The target was an EVE domain-containing protein from Roseobacter sp., represented by a sequence that may cover only one domain of it: MTSWLFLTNLHRARDFLRAGVIRTSGGRSAMLQLPRAGDQVYLYICRRISQSDAFLDLIAYRGTFPDQSVSLNGDTAAARHACRSVDFDTDFRPLFGASDVLSIAKDPKWRLVRMRGITSLPVQDATYINSLQNIEKGYSCDLQTHDMCLL

Its binding site was a surface of helices and loops on which nonpolar side chains lay among charged ones. The starting binder was a miniprotein of 89 residues with three helices: NIPVEEAIRRFEKALKEYKKFFTEAKKKIRDPKLLQLVNAALIAVSGVENLLKKLKKAKSEEDIASYRSRIAGLLYNMRGARRHLEANA

The predicted pose of the binder on its target:
């Protein structure tokens, strides 16, 4: 089983979560075929995207590819793009500051990795993200304001 | 709104306490699942140490805000990790 990092913006990530898919266009469409059934995917928000107040440097969602199928969403030529089903986890605890802790972000080629948009995630990085899922709930309120620096 | 110098002082105080806690926990805990969490927390400690160096050198308000937010997020994870370890160790 391989884990995958998919770079997107928060607006698109929310749409993907709601629809249970990942969609791509252009050069990324071929890369959406690389994951195998059962592989996991992590949606990474690496910067603020146009008028978004989205958190930068955030692993927002985790999911699993249920199968190998990649399809076109073909309502119109203008709306056509590659699409692949993902079973997203509903209880995933987001990782803030991902680039400050993940080994993939320390790779000299990290800039190239971010430009690709889809890449395999090292096992130690998946282990780091998943170890944080065992933390008991109840602390998100302390960090939900613009005063997150007041811990 | 806290001045950056006071934010740094508070971050350094919190980090020192978390680093001590997780370093001691690593010596004591043998449960593999809890050790994974301790190791993740220690990685976050290193992340905050690096971010504090950058924050102290930061010139622009954009960089300052970014580093403060990233530090706060990592400290949030450490707080949750500590509380989980306290409840289960």
């Amino acid at each position: 089983m391989t884990s995958w990092l998919f770079l997107t913006n928060l607006h698109r990530a929310r749409d993907f979560l709601r629809a249970g898919v990942i969609r791509t266009s252009g050069g990324r469409s071929a890369m959406l075929q690389l994951p195998r059934a059962g592989d996991q995917v992590y949606l990474y928000i690496c910067r603020r995207i146009s008028q978004s107040d989205a958190f930068l440097d955030l692993i927002a969602y985790r999911g699993t590819f249920p199968d190998q199928s990649v399809s076109l969403n073909g309502d119109t030529a203008a709306a056509r793009h590659a699409c692949r089903s993902v079973d997203f986890d509903t209880d995933f605890r987001p990782l803030f500051g991902a680039s400050d802790v993940l080994s993939i972000a320390k790779d000299p080629k990290w800039r190239l990795v971010r430009m690709r948009g889809i890449t395999s995630l090292p096992v130690q990085d998946a282990t780091y993200i998943n170890s944080l899922q065992n933390i008991e709930k109840g602390y998100s309120c302390d960090l939900q304001t613009h005063d997150m620096c007041l811990l | 709104n806290i001045p950056v110098e006071e934010a740094i002082r508070r971050f350094e105080k919190a980090l020192k306490e978390y680093k001590k806690f997780f370093t001691e926990a690593k010596k004591k805990i043998r449960d593999p699942k809890l050790l994974q969490l301790v190791n993740a927390a220690l990685i976050a400690v290193s992340g905050v140490e690096n971010l504090l160096k950058k924050l102290k050198k930061a010139k622009s308000e954009e960089d300052i805000a970014s580093y403060r937010s990233r530090i706060a997020g990592l400290l949030y994870n450490m707080r949750g990790a500590r509380r989980h370890l306290e409840a289960n160790a």

All structures and effects on binding described here came from prediction, and none was measured at the bench.

In the starting model, the binder's second helix laid L37 against target I135, A40 against target Y128, I43 against target V101 and Y128, and L51 against target D100. From the third helix, R70 formed salt bridges with target D57 and D100, and L74 rested on target V101. Binder Y76 lay along target Y139 and S140, and binder H84 along target N134 and I135, with hydrogen bonds to the backbone of S140 and N134, respectively. Each step altered the working design, meaning the best found up to that point, and all mutations were in the binder.

The first step combined I43L with L74Y and was predicted to be severely damaging. Both original side chains had met target V101, and without them the binder could not be placed reliably. Leucine branches differently from isoleucine, while tyrosine adds bulk and a hydroxyl group. Either might have spoiled the fit around the valine.

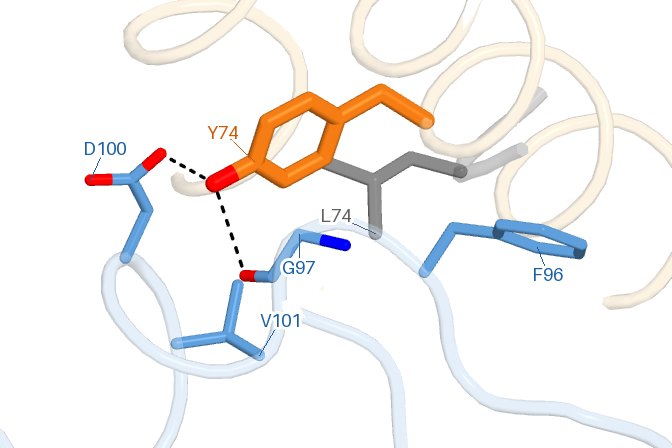
L74Y near target F96, G97, D100 and V101, with the old side chain in gray, the new one in orange and target residues in blue. Only one of the repeated predictions is pictured each time, with dashes for its possible hydrogen bonds; the description keeps to bonds found in a majority of the models.

L51A, made alone, gave a far poorer predicted binder. The leucine had leaned on target D100 from the second helix, and the alanine variant had no dependable position on the target. A methyl group was probably too short to supply that contact, although the leucine may also have supported the binder's fold.

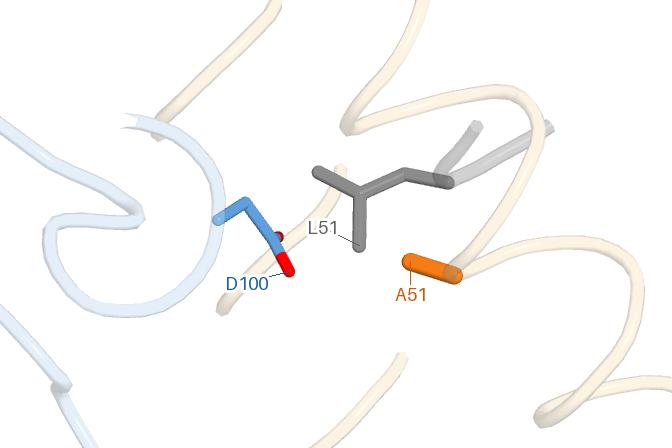
L51A beside target D100.

The combination of F11S, A40D and Y76K was strongly disfavored by the calculation, which yielded no convincing complex. Aspartate put a charge where alanine had met target Y128, and lysine removed the ring that had lain along target Y139 and S140. Binder F11, in the first helix, had no consistent partner but may have helped hold the helices together. The loss could not be assigned to any one mutation.

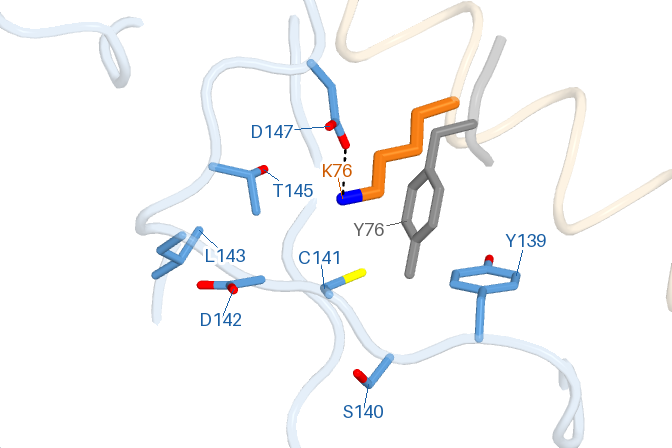
Y76K with target Y139, S140, C141 and neighboring residues.

R70H together with H84V was expected to hurt badly. The binder's placement became uncertain, so only the old contacts offered clues. Histidine is shorter than arginine and mostly neutral, a poor substitute opposite target D57 and D100. Valine, for its part, has no side-chain group to replace the hydrogen bond to the backbone of target N134.

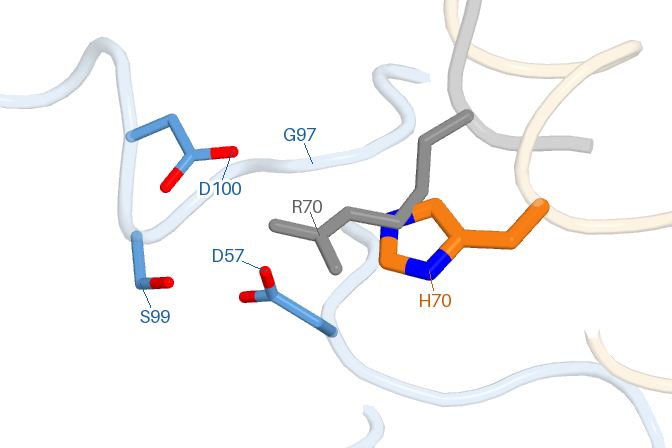
R70H near target D57, G97, S99 and D100.

R70W by itself was predicted to be highly damaging and again left no clear binding arrangement. Tryptophan offered a broad surface but no positive charge for target D57 and D100. This isolated change suggested that the acidic patch called for the charge or flexible reach of arginine, and that bulk was no substitute.

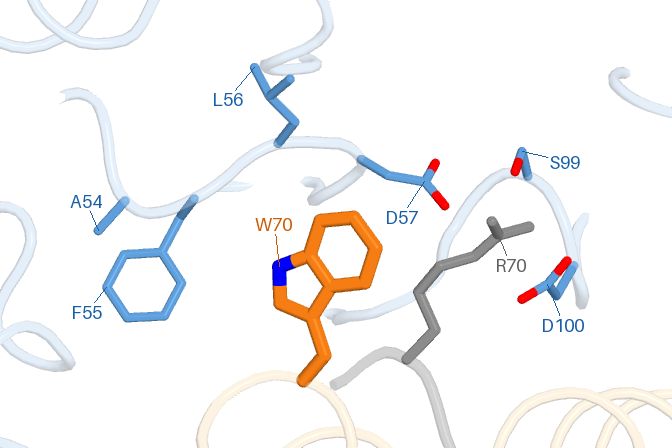
R70W among target A54, F55, L56, D57, S99 and D100.

The pair A41G and S46K was predicted to be advantageous and entered the working design. Neither of these second-helix positions touched the target consistently, before or after, so the contacts did not explain the gain. Lysine generally suits a helix better than serine, and glycine less well than alanine, but their separate effects were unknown.

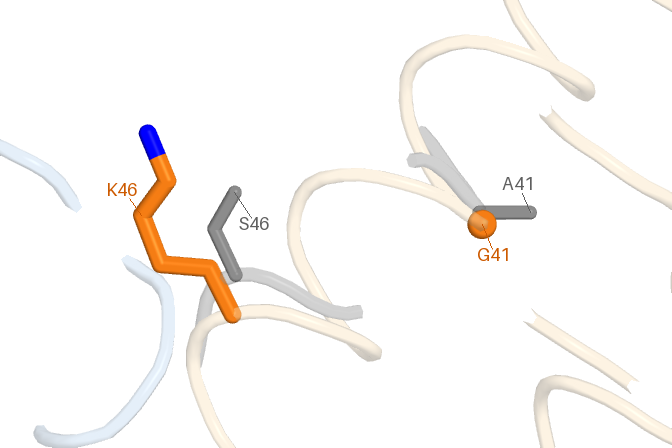
A41G and S46K, with no target residue close enough to be drawn.

G47A produced a better predicted binder and was carried forward. Glycine had only grazed target D100, whereas alanine settled against it, and the binder shifted on the target. The added methyl group, one helical turn from binder L51, plausibly filled a small gap. Alanine's preference for helical structure may also have steadied the second helix.

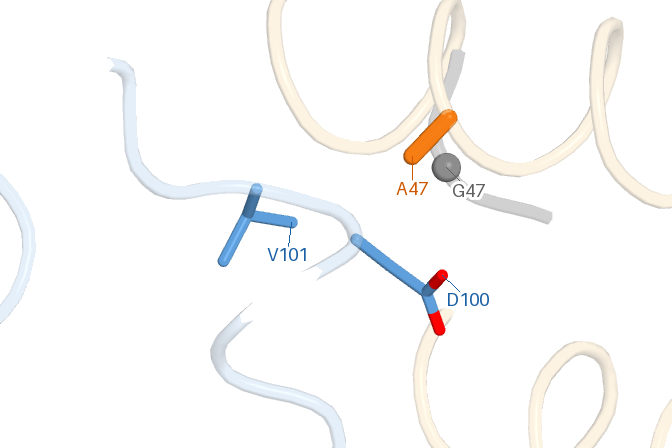
G47A next to target D100 and V101.

The calculation strongly disfavored the next pair, R70N and L74K. In the working design, R70 was paired with target D100 and L74 only brushed target V101; the variant had no trustworthy docked position. Asparagine could not preserve the salt bridge, and a positive charge one turn farther along the helix did not rescue the design. This fitted a need for arginine at position 70, though the lysine could have done harm of its own.

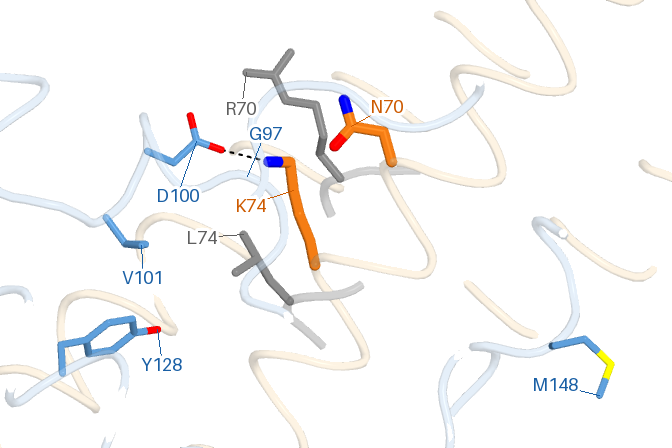
L74K and R70N with target G97, D100, V101, Y128 and M148.

L37T was expected to hurt greatly. The leucine's contact with target I135 gave way to a hydrogen bond from threonine to the backbone of target S131, and the binder moved. Binder A40 gained a backbone hydrogen bond to target Y128 and binder L74 met target G97, but binder R70 came close to the similarly charged target R47. The new interactions apparently could not make up for the lost hydrophobic contact and the possible repulsion.

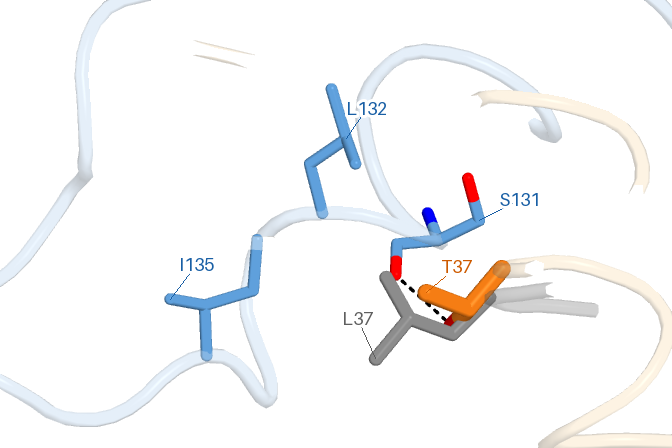
L37T beside target S131, L132 and I135.

F11L with L37Y made a much poorer predicted binder, for which no reliable complex emerged. Binder F11 had been in only glancing contact with target L150, while L37 had rested on target I135. Tyrosine may have been too large or too polar for that spot, but the simultaneous change in the first helix left the cause open.

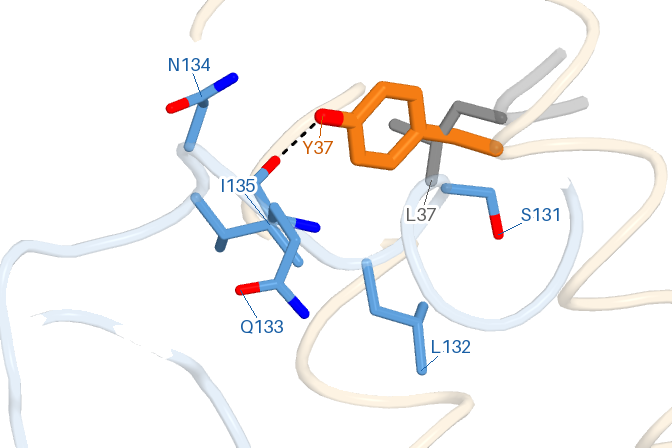
L37Y alongside target residues S131 through I135.

The step comprising L75F, N77D and N88H was favored by the calculation, and all three joined the working design. Binder L75 had lacked a regular partner, but the larger phenylalanine reached target L151. Binder N77 had skimmed target R93 and Y139, whereas aspartate, similar in size but negatively charged, formed a salt bridge with R93. Position 88 made no lasting contact in either form. The binder also shifted, bringing its F11 onto target M148 and L151. Both the charge pair and the enlarged nonpolar contact were plausible sources of the gain, and neither was isolated.

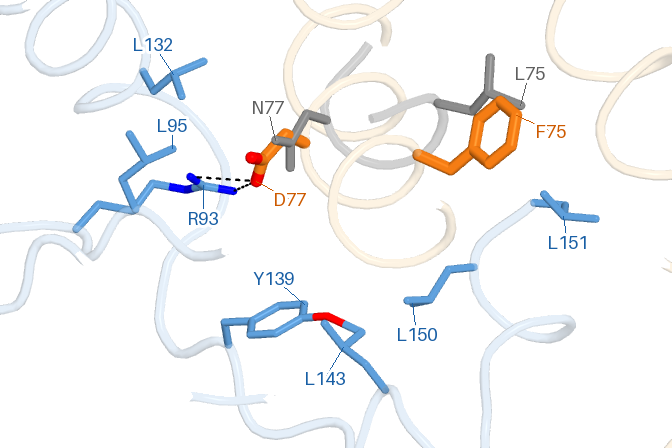
N77D and L75F with target residues including R93, Y139, L150 and L151.

R68E was predicted to be tolerated, with no clear gain, and was not retained. The arginine, in the third helix, had formed a salt bridge with target D147, while glutamate found no partner. As the binder moved, its F11 exchanged target M148 and L151 for L150. Binder A14 also met that leucine, and binder Y18 hydrogen-bonded to its backbone. Either the salt bridge contributed little or these new contacts offset its loss.

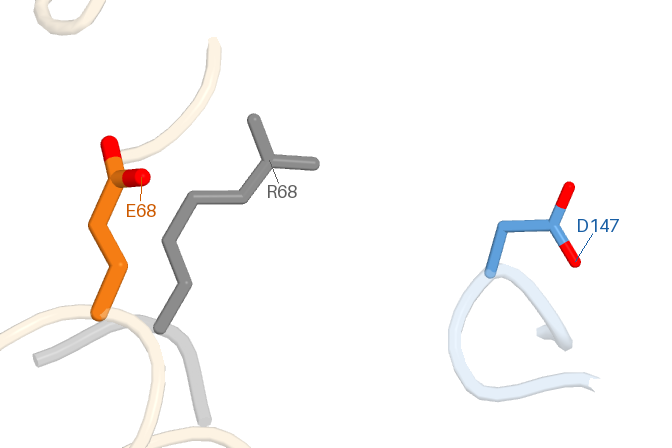
R68E near target D147.

Together, R10A, E62K and F75Y left predicted binding about the same, and the working design stood. Alanine gave up the arginine's contact with target M148, and position 62 stayed out of the interface with either charge. Tyrosine at position 75 lay on target M148 instead of L151. Either aromatic ring seemed able to find a nonpolar partner here, although opposing effects among the mutations could not be excluded.

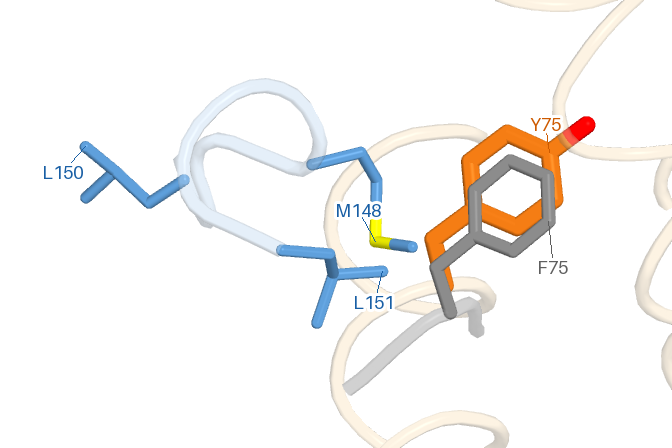
F75Y with target M148, L150 and L151.

Y76W was expected neither to help nor to hurt, and was set aside. By this stage binder Y76 rested on target L150, having left its starting partners. Tryptophan kept that contact and extended to target L143, so touching more of the target did not in itself improve the prediction.

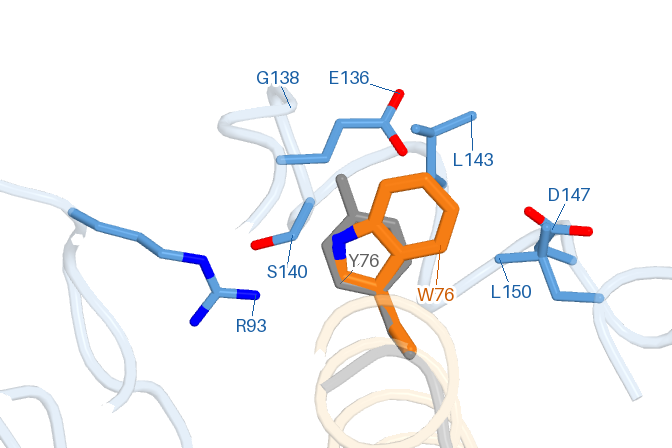
Y76W among target residues including R93, L143, D147 and L150.

R68E combined with Y76N was also predicted to be tolerated, without displacing the working design. The salt bridge to target D147 disappeared, and binder F11 lost contact with target M148. Asparagine only brushed target R93, Y139 and C149, in place of the tyrosine's contact with target L150. That so much could be surrendered suggested that neither R68 nor the ring at position 76 was essential to this design.

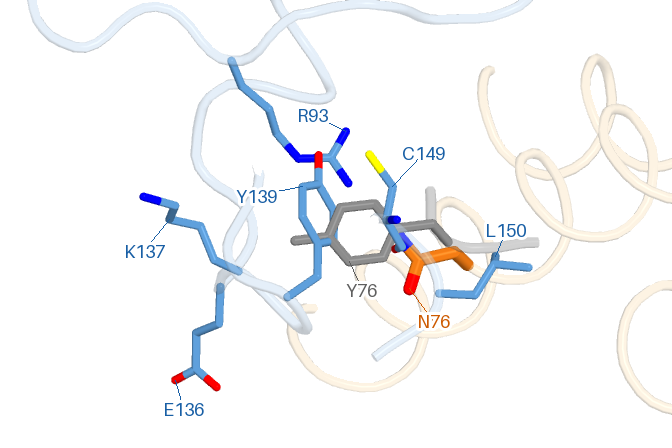
Y76N near target R93, E136, K137, Y139, C149 and L150.

The calculation was essentially indifferent to R10L, which was not kept. The arginine had lain against target M148 from the first helix, but leucine made no persistent contact despite its hydrophobic character. As with the earlier alanine, this contact appeared dispensable.

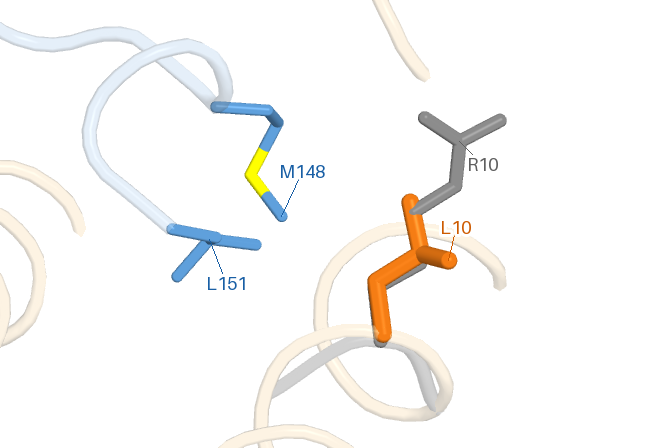
R10L with target M148 and L151.

N1L, L37M and Y76W together gave a comparable predicted binder, and the working design was unchanged. The new amino-terminal leucine grazed target C149, methionine lightly touched target S131 and I135, and tryptophan now lay on target C141. In the shifted complex, target M148 gained binder A72 and lost binder F11. Flexible, nonpolar methionine may have preserved enough of leucine's character at position 37 where threonine had not, though its companions could have masked a cost.

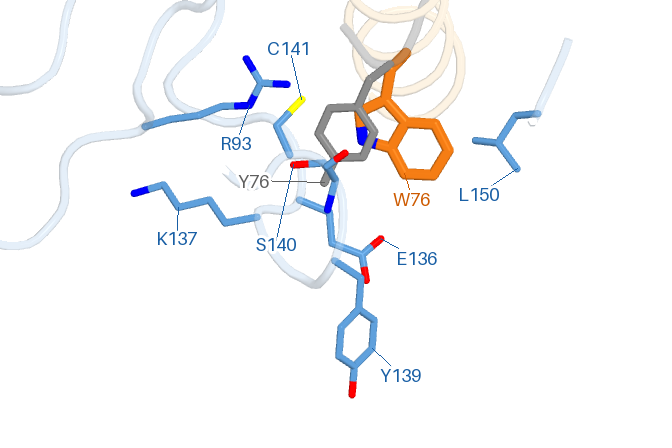
Y76W with target residues including Y139, S140, C141 and L150.

Y76F was predicted to be neutral and was not adopted. Without the hydroxyl, the ring lay against target Y139 instead of L150, and the binder shifted so that its F11 left target L151. Position 76 thus appeared to face an accommodating region that offered several roughly equivalent contacts.

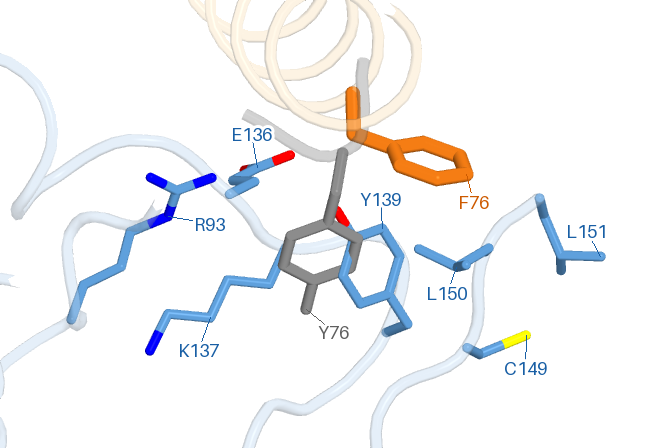
Y76F near target residues including R93, Y139, L150 and L151.

The best design overall was a far better predicted binder than the start and had a confidently modelled interface. It carried A41G, S46K, G47A, L75F, N77D and N88H: NIPVEEAIRRFEKALKEYKKFFTEAKKKIRDPKLLQLVNAGLIAVKAVENLLKKLKKAKSEEDIASYRSRIAGLFYDMRGARRHLEAHA

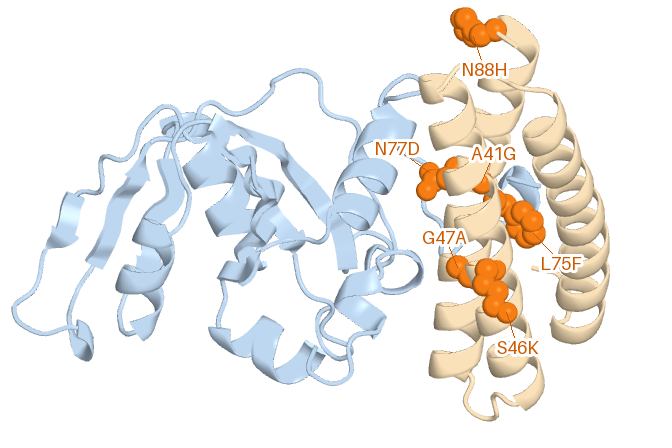
The whole final complex, with the target in pale blue, the binder in pale orange and the side chains that differ from the start as orange spheres.

For this target, the predictions favored a closely fitted nonpolar face on the binder's second helix: leucine at position 37 against target I135, and alanine at 47 with leucine at 51 against target D100. Single mutations supported each of these choices. Binder A40 and I43 completed that face at target Y128 and V101, although they were changed only in combinations. On the third helix, the predictions favored arginine at 70 opposite target D100 and, on joint evidence, aspartate at 77 opposite target R93 with an aromatic ring at 75 near target M148 and L151, where binder F11 also lay.

Binder positions 10, 68 and 76 accepted varied side chains in the improved design, with no predicted benefit. The changes to avoid, according to the calculation, were shortening L51, placing a small polar residue at 37 and replacing R70. Less certainly, the same applied to a charge at 40, tyrosine at 37, and tyrosine or lysine at 74.